# Tuning a minibinder against an antibiotic biosynthesis monooxygenase

The target is an antibiotic biosynthesis monooxygenase from Actinomycetes, or possibly one domain of it.

Target sequence: MESLESSGGPQGLLLQDQRTSTIRPSQKKVVMIVNHGFNATLTAMPGMGDQLADLLLTGLSDGNPGTSEHCLVYLVCRSASHPDVVHVTEGWTSEEDHRRVFAGEAAQAIVKRFDGLLAKDPEYTDYVPVRGKAAF

Starting binder: MITAEEFEKELERLKEKYNLPPSVYRKYQMKGIMLEARFAKAGGLNSDEFKESLQKLLDEFIEEVRRRERRR

This is the structural model for those sequences.
Amino acid sequence: MESLESSGGPQGLLLQDQRTSTIRPSQKKVVMIVNHGFNATLTAMPGMGDQLADLLLTGLSDGNPGTSEHCLVYLVCRSASHPDVVHVTEGWTSEEDHRRVFAGEAAQAIVKRFDGLLAKDPEYTDYVPVRGKAAF
Amino acid sequence: MITAEEFEKELERLKEKYNLPPSVYRKYQMKGIMLEARFAKAGGLNSDEFKESLQKLLDEFIEEVRRRERRR
């Protein structure tokens, strides 16, 4: 008898160890994953790092791009060494999905508010996602 | 000297023609939107100054595309 001591071992343990809804593989069929990502490095005018960070965090308010079902990563970080530098890492289901949401009025409205806040051009680095883990 | 519509169309055309990385396209799209916001407050989006500024921005983008093509 080999039991199936297999036991839902992995599955059972996973359910016990993790409380996230993403572990409910069950009903919802499609698992959306990140297939396009980038980092934006934004440098505020001197002394305006708080304002820049606050503006970027509005992306997580209702109706804004960070709440899109296609946005799976929207991480705003302050530089530990430069108070006016803010990094945003974004992960999207696809480049096309990002472009579509970015073209919308909510995203455009946020971008327009960067005028006067940035000391230099935004810097972008494209990612090809591989794998990851996060907790905040 | 170009309009905002012509600027956006040319960015898209060149992005597709040369298969440009999203980061390059995004940078200039962002700068165009910020420039638009500035002139919407100051003189309007039909002013010659705005259109000249957009043309300068497009020229910068085209030069970056040329540099990238030389390195292929």

All structures and binding effects described here come from computer predictions, not laboratory measurements.

## Step 1: K27R/K41I

What K27R/K41I does, basically, is sharply reduce predicted binding relative to the starting design, our first reference. Both mutations sit on the binder's second helix. Lys27 rests against the target's Asp121 and Tyr124, whereas arginine only grazes Tyr124. Lys41 forms a salt bridge with the target's Asp115, which uncharged isoleucine cannot replace. Binder residues Ile33 and Met34 also lose their contacts with the target's Phe102 and Pro122, respectively. The damage appears to spread along the helix, and neither mutation is kept.

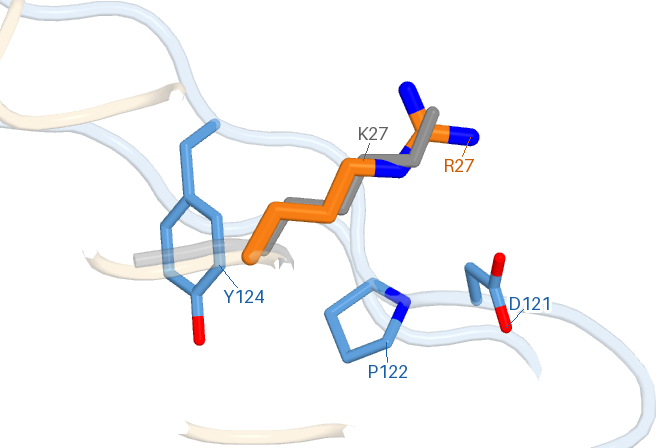
K27R near the target's Asp121, Pro122 and Tyr124, with the old side chain in gray, the new one in orange and target residues in blue. Dashes in these pictures mark polar contacts in a single prediction; some don't hold up in repeat predictions, and the text doesn't count them.

## Step 2: I33A/M34L

The binder with I33A/M34L should bind less avidly than the reference. Ile33, midway along helix 2, nestles among the target's Phe102, Gln108, Val111 and Lys112, and alanine is too short to do more than brush Gln108 and Val111. Leu34 keeps methionine's contacts with the target's Phe114 and Leu118 but misses Asp115 and Pro122. The salt bridge from binder Arg38 to Asp115 goes too. Thinner coverage of this largely hydrophobic surface probably outweighs a new bridge from binder Lys15 to target Glu95, and the reference stands.

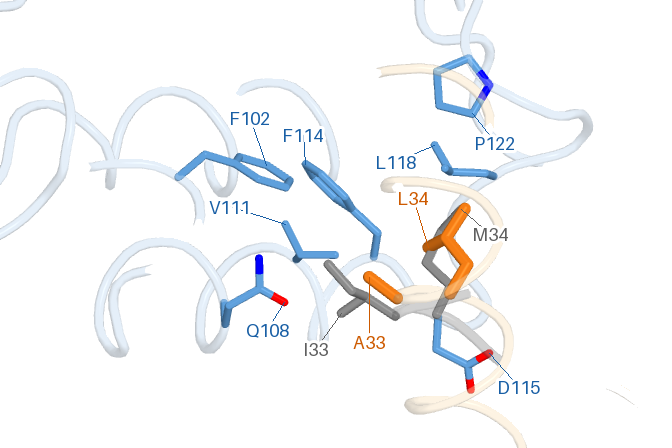
I33A/M34L among target residues including Phe102, Val111, Phe114 and Leu118.

## Step 3: E36D/R38E

The E36D/R38E variant, modelled in complex with the target, is seemingly a weaker binder. On helix 2, Asp36 makes a salt bridge with the target's Lys112, which Glu36 hardly reaches. But R38E reverses a charge that pairs with the target's Asp115, and the glutamate finds no partner. Binder Ile33 and Met34 each lose a contact as well. New bridges from helix 1 to the target's Glu95 and Arg99 do not compensate, suggesting that the region around Asp115 matters more. The pair is dropped.

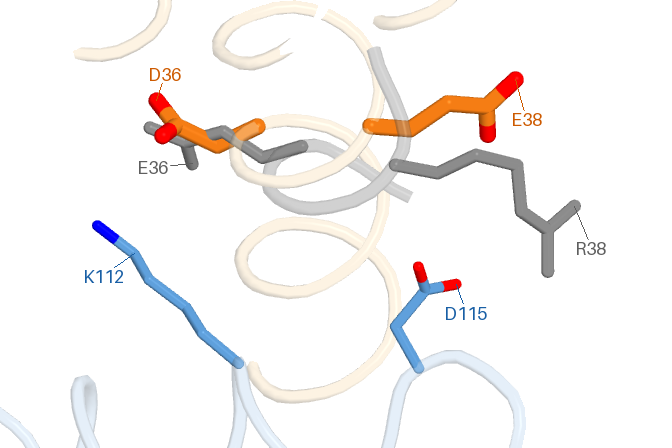
E36D/R38E beside the target's Lys112 and Asp115.

## Step 4: S23R/M30I

Next comes S23R/M30I, and the predicted verdict is a large loss. In the reference, binder Ser23 lies against Tyr124 on a target strand and hydrogen-bonds to Asp126 through both backbone and side chain. Binder Met30 sits among the target's Phe102, Val111, Phe114 and Tyr124. The variant cannot be placed reliably, so its contacts are unknown. Arginine may be too long for the serine's close approach, but the isoleucine could also contribute. Neither is kept.

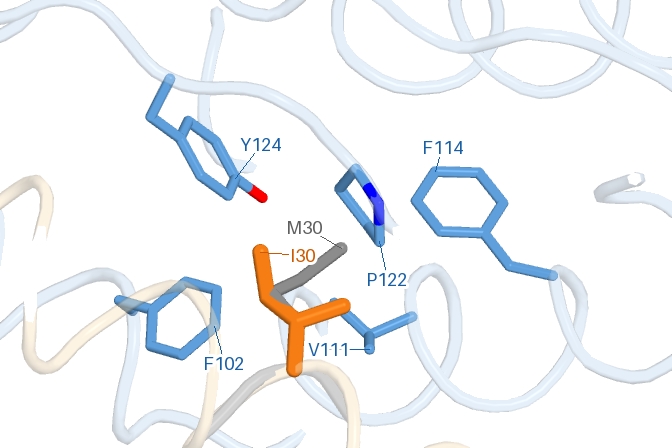
M30I laid onto the reference pose, near the target's Phe102, Val111, Phe114, Pro122 and Tyr124.

## Step 5: M30V/D59N

In this binder, M30V/D59N boosts predicted binding. Val30 retains all of methionine's hydrophobic partners and adds the target's Pro122, which binder Met34 gives up. A compact side chain may let the helix settle more snugly here. Position 59, on helix 3, has no lasting target contact before or after, so valine is the likelier cause, although it is not tested alone. This variant becomes the reference.

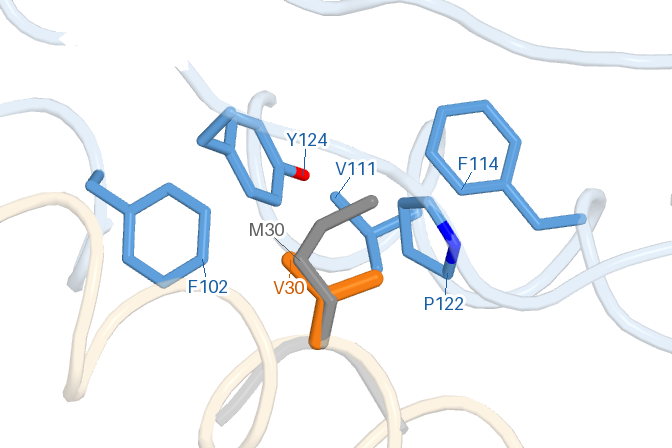
M30V surrounded by the target's Phe102, Val111, Phe114, Pro122 and Tyr124.

## Step 6: S23K/R26F

What S23K/R26F does is greatly weaken predicted binding. In the current reference, binder Arg26 is a hub: it hydrogen-bonds to the target's His36, lies against Phe38, His98 and Tyr124, and forms a salt bridge with Asp126. Phenylalanine can supply neither polar interaction, and lysine again puts a long, charged chain in place of binder Ser23. No dependable complex emerges, so the blame cannot be divided. The reference is unchanged.

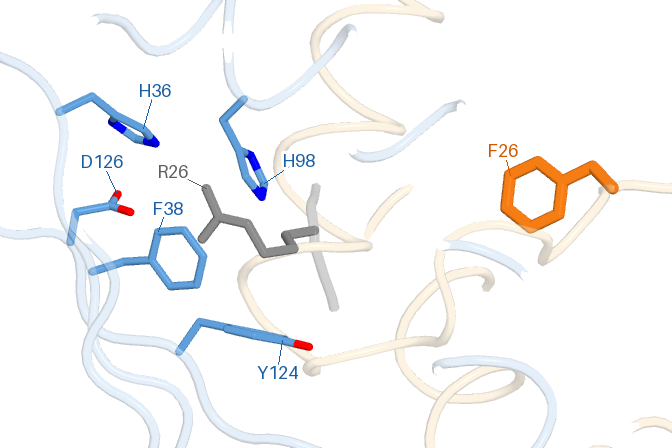
R26F laid onto the reference pose, near the target's His36, Phe38, His98, Tyr124 and Asp126.

## Step 7: K31Y/M34F

With K31Y/M34F, the binder should bind far less avidly than the reference. Binder Lys31 forms a salt bridge with Asp121 in a target loop, while Met34 lies against the target's Phe114, Asp115 and Leu118. The mutations remove a positive charge and put two rigid rings a helical turn apart. Crowding and lost charge pairing are both plausible, but the variant's placement is too uncertain to tell. It is set aside.

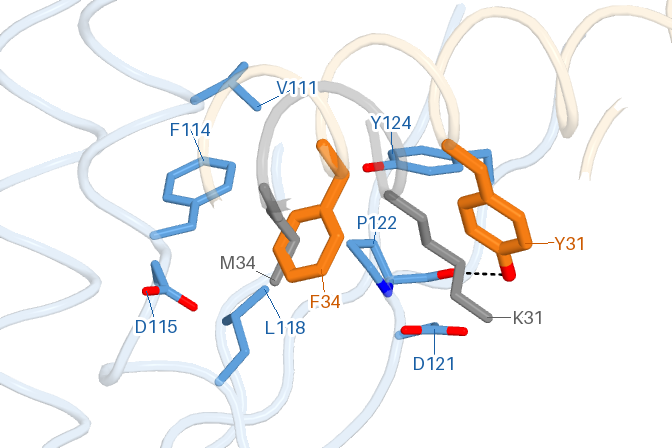
K31Y/M34F near target residues including Phe114, Asp115, Leu118 and Asp121.

## Step 8: P22V/S23N

Modelled with the target, P22V/S23N seems no different as a binder. At the start of helix 2, Pro22 touches the target's His36, Glu95 and Asp126. Valine instead meets Phe38 and Tyr124, and its backbone hydrogen-bonds to Asp126. Asn23 preserves both of serine's hydrogen bonds to that aspartate. Binder Arg26 loses its Asp126 salt bridge but gains a hydrogen bond to target His98 and contact with Phe102. The exchanges appear to cancel, and the reference stays.

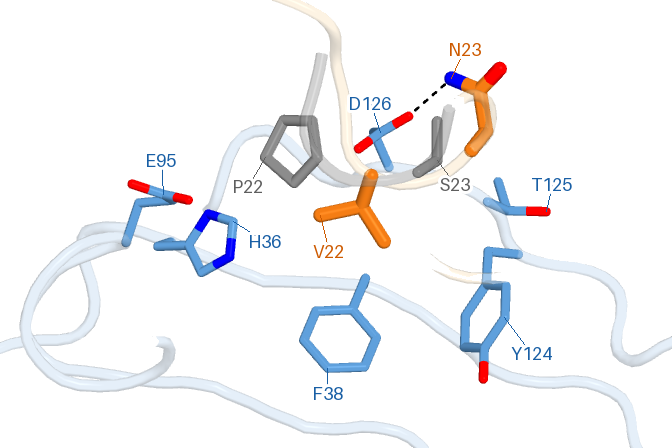
P22V/S23N beside target residues including His36, Phe38, Tyr124 and Asp126.

## Step 9: K31F/E36Y

For K31F/E36Y, the computed verdict is a heavy loss. Phenylalanine cannot reproduce binder Lys31's salt bridge with target Asp121, and tyrosine replaces a glutamate that only skims target Lys112. There is no trustworthy complex to inspect, and the pair is discarded. Both variants with an aromatic residue at 31 fare badly, which points toward the lysine, though each carries another mutation.

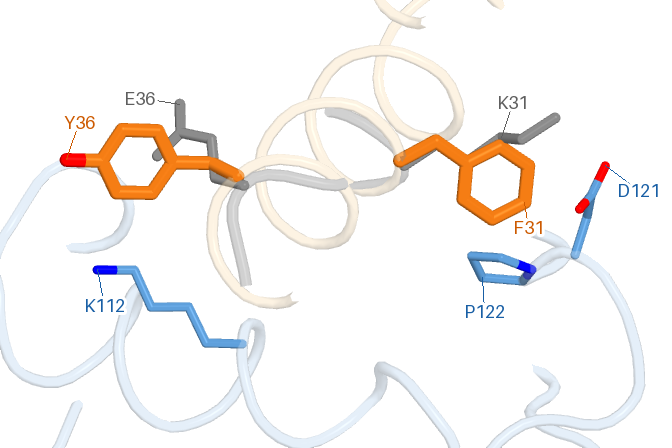
K31F/E36Y laid onto the reference pose, near the target's Lys112, Asp121 and Pro122.

## Step 10: K27N/A37Y

Here, K27N/A37Y greatly reduces predicted binding. In this reference, binder Lys27 rests on the target's Tyr124 and forms a salt bridge with Asp121. Shorter, neutral asparagine only brushes Pro122 and Tyr124, and binder Val30 loses its contact with Pro122. Tyr37 touches target Lys112 just as alanine does, gaining no partner for its bulk. As with arginine in step 1, a replacement at 27 sits more loosely than lysine, which may explain the decline. Neither mutation is kept.

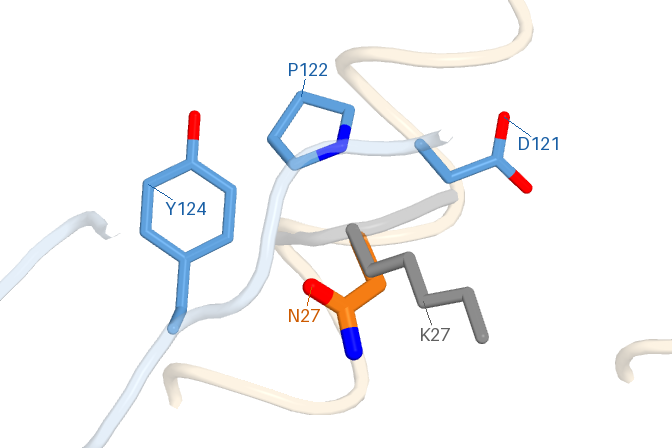
K27N beside the target's Asp121, Pro122 and Tyr124.

## Step 11: Y25L/I33L

What Y25L/I33L does, according to the prediction, is strengthen binding. On helix 2, position 25 trades tyrosine's hydrogen bond to target Glu95 for leucine's contact with Arg99. Leu33 touches the same target residues as isoleucine: Phe102, Gln108, Val111 and Lys112. One turn along, binder Glu36 now lies against Lys112 and forms a salt bridge with it. Leucine's different branching may improve the fit, and it generally favors helices, but the two mutations cannot be separated. Both join the reference.

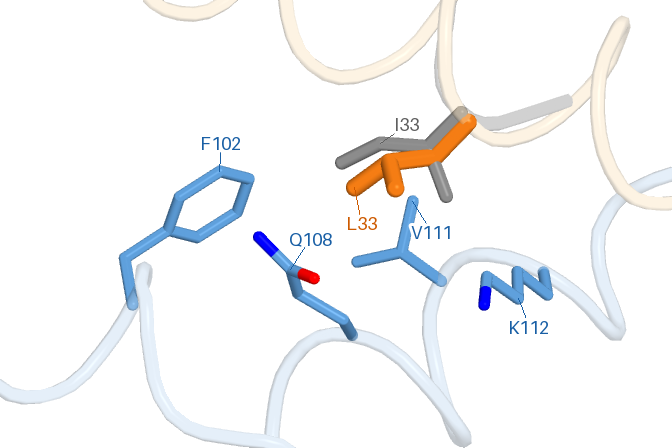
I33L against the target's Phe102, Gln108, Val111 and Lys112.

## Step 12: K15Y/K56E

The binder with K15Y/K56E should bind about as avidly as the reference. Lys15, on helix 1, pairs with the target's Glu95 but also sits near the like-charged Arg99. Tyrosine removes that repulsion and swaps the salt bridge for a hydrogen bond, probably an even trade. Binder Leu25 leaves Arg99, and Arg26 exchanges its polar links to target His36 and Asp126 for one to His98. Position 56, on helix 3, stays off the interface. The reference holds.

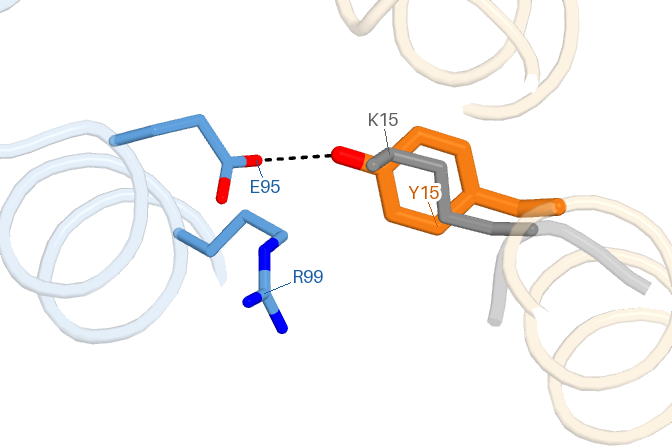
K15Y near the target's Glu95 and Arg99.

## Step 13: K15Y/E69L

The modelled K15Y/E69L complex suggests essentially unchanged binding. Binder Tyr15 again hydrogen-bonds to target Glu95, and this time it also rests on Arg99. Binder Leu25 loses that same partner, so the contact apparently just changes hands. Position 69, late in helix 3, does not engage the target as either residue. Nothing is carried forward.

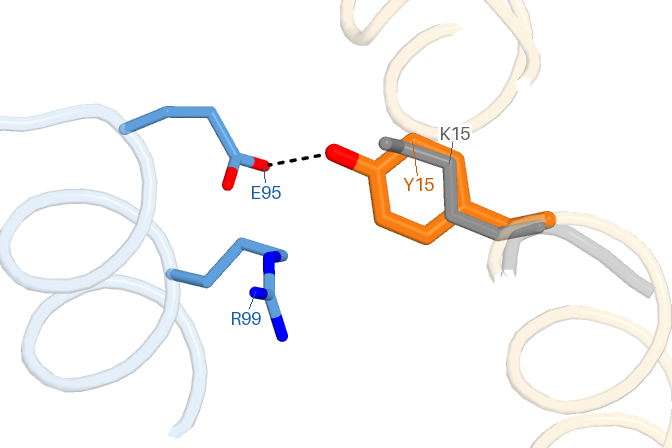
K15Y alongside the target's Glu95 and Arg99.

## Step 14: K15Y/R71A

K15Y/R71A gets a neutral predicted verdict. Binder Tyr15 contacts the target's Glu95 and Arg99, Leu25 again lets go of Arg99, and position 71 at the end of helix 3 has no stable contact either way. The same result with different companion mutations suggests that lysine and tyrosine serve about equally at 15. The reference keeps lysine.

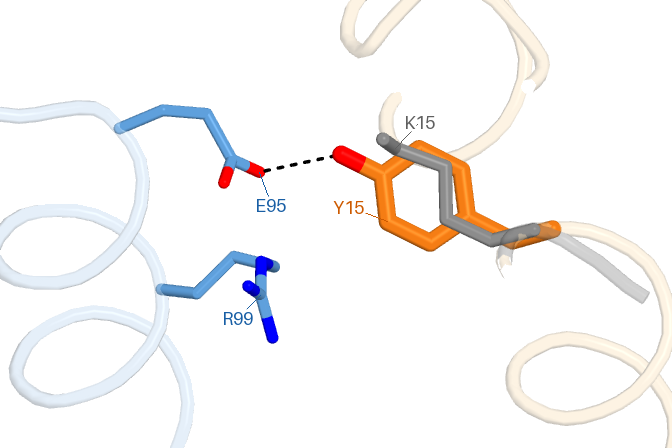
K15Y with the target's Glu95 and Arg99.

## Step 15: E12A/L25Q

In this binder, E12A/L25Q does not appreciably alter predicted binding. Glu12 on helix 1 only grazes target Arg99, Leu25 rests against it, and neither replacement keeps a consistent target contact. Touching Arg99 therefore looks optional. This hints that the gain in step 11 comes from Leu33 or from removing Tyr25, rather than from Leu25's new contact. The reference remains.

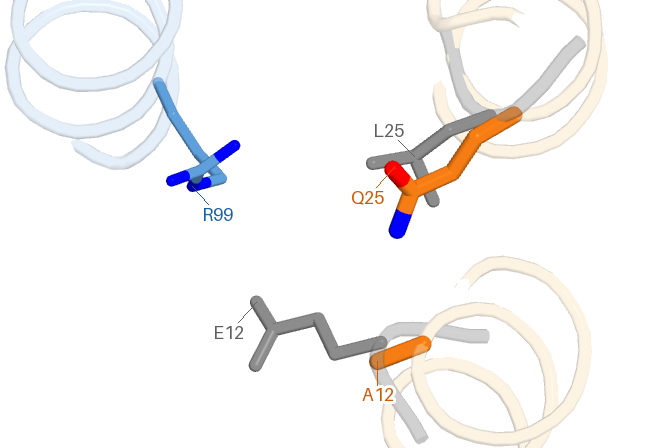
E12A/L25Q near the target's Arg99.

## Step 16: V30M/L33I

What V30M/L33I does is lower predicted binding. It restores the starting residues at two central positions of helix 2. Met30 still touches the target's Phe102, Val111 and Phe114 but lacks valine's contacts with Pro122 and Tyr124. Ile33 keeps leucine's partners, although binder Glu36 no longer lies against target Lys112. Because Leu25 and Asn59 are still present, the decline supports Val30 and Leu33 as a pair, without dividing the credit. The reversal is not kept.

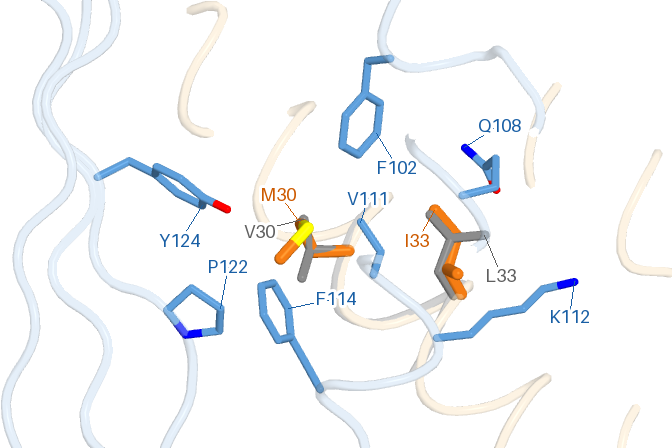
V30M/L33I among target residues including Phe102, Val111, Lys112, Pro122 and Tyr124.

## The final design

The best design is the one from step 11, carrying Y25L/M30V/I33L/D59N. It is predicted to bind far better than the start, with a confidently modelled interface.

Final binder: MITAEEFEKELERLKEKYNLPPSVLRKYQVKGLMLEARFAKAGGLNSDEFKESLQKLLNEFIEEVRRRERRR

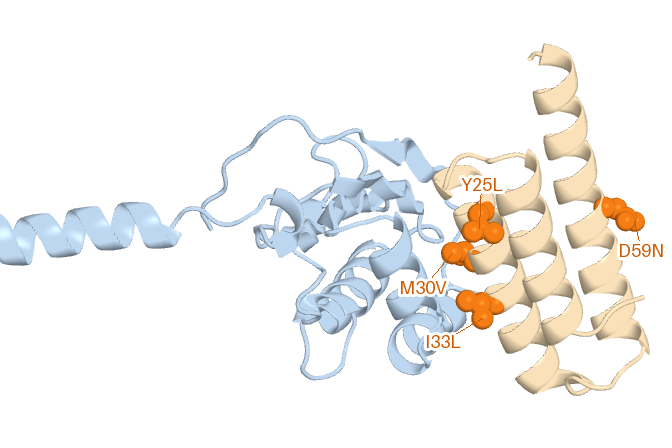
The final complex, with the target in pale blue, the binder in pale orange and side chains that differ from the start as orange spheres.

## What this target wants

The predictions favor one helix laid across the target's Phe102, Val111, Phe114, Leu118, Pro122 and Tyr124. Its center does best with compact valine at binder position 30, leucine at 33 and flexible methionine at 34.

Polar contacts frame that core. At the start of the helix, the models favor serine or asparagine at 23 to hydrogen-bond with target Asp126, and arginine at 26 to reach the surrounding aromatic residues. Further along, they favor lysines at 27 and 31 near the target's Tyr124 and Asp121, glutamate at 36 facing Lys112, and positive charges at 38 and 41 facing Asp115. Binder positions 12, 15, 22 and 25 look more forgiving, as do the tested sites on helix 3.

Since every mutation comes paired with another, the warnings are inferences. The predictions argue against long, positive side chains at binder position 23, aromatic rings at 26, 31 or 34, shrinking 33 to alanine, replacing Lys27, and removing the positive charges that face the target's Asp115 and Asp121.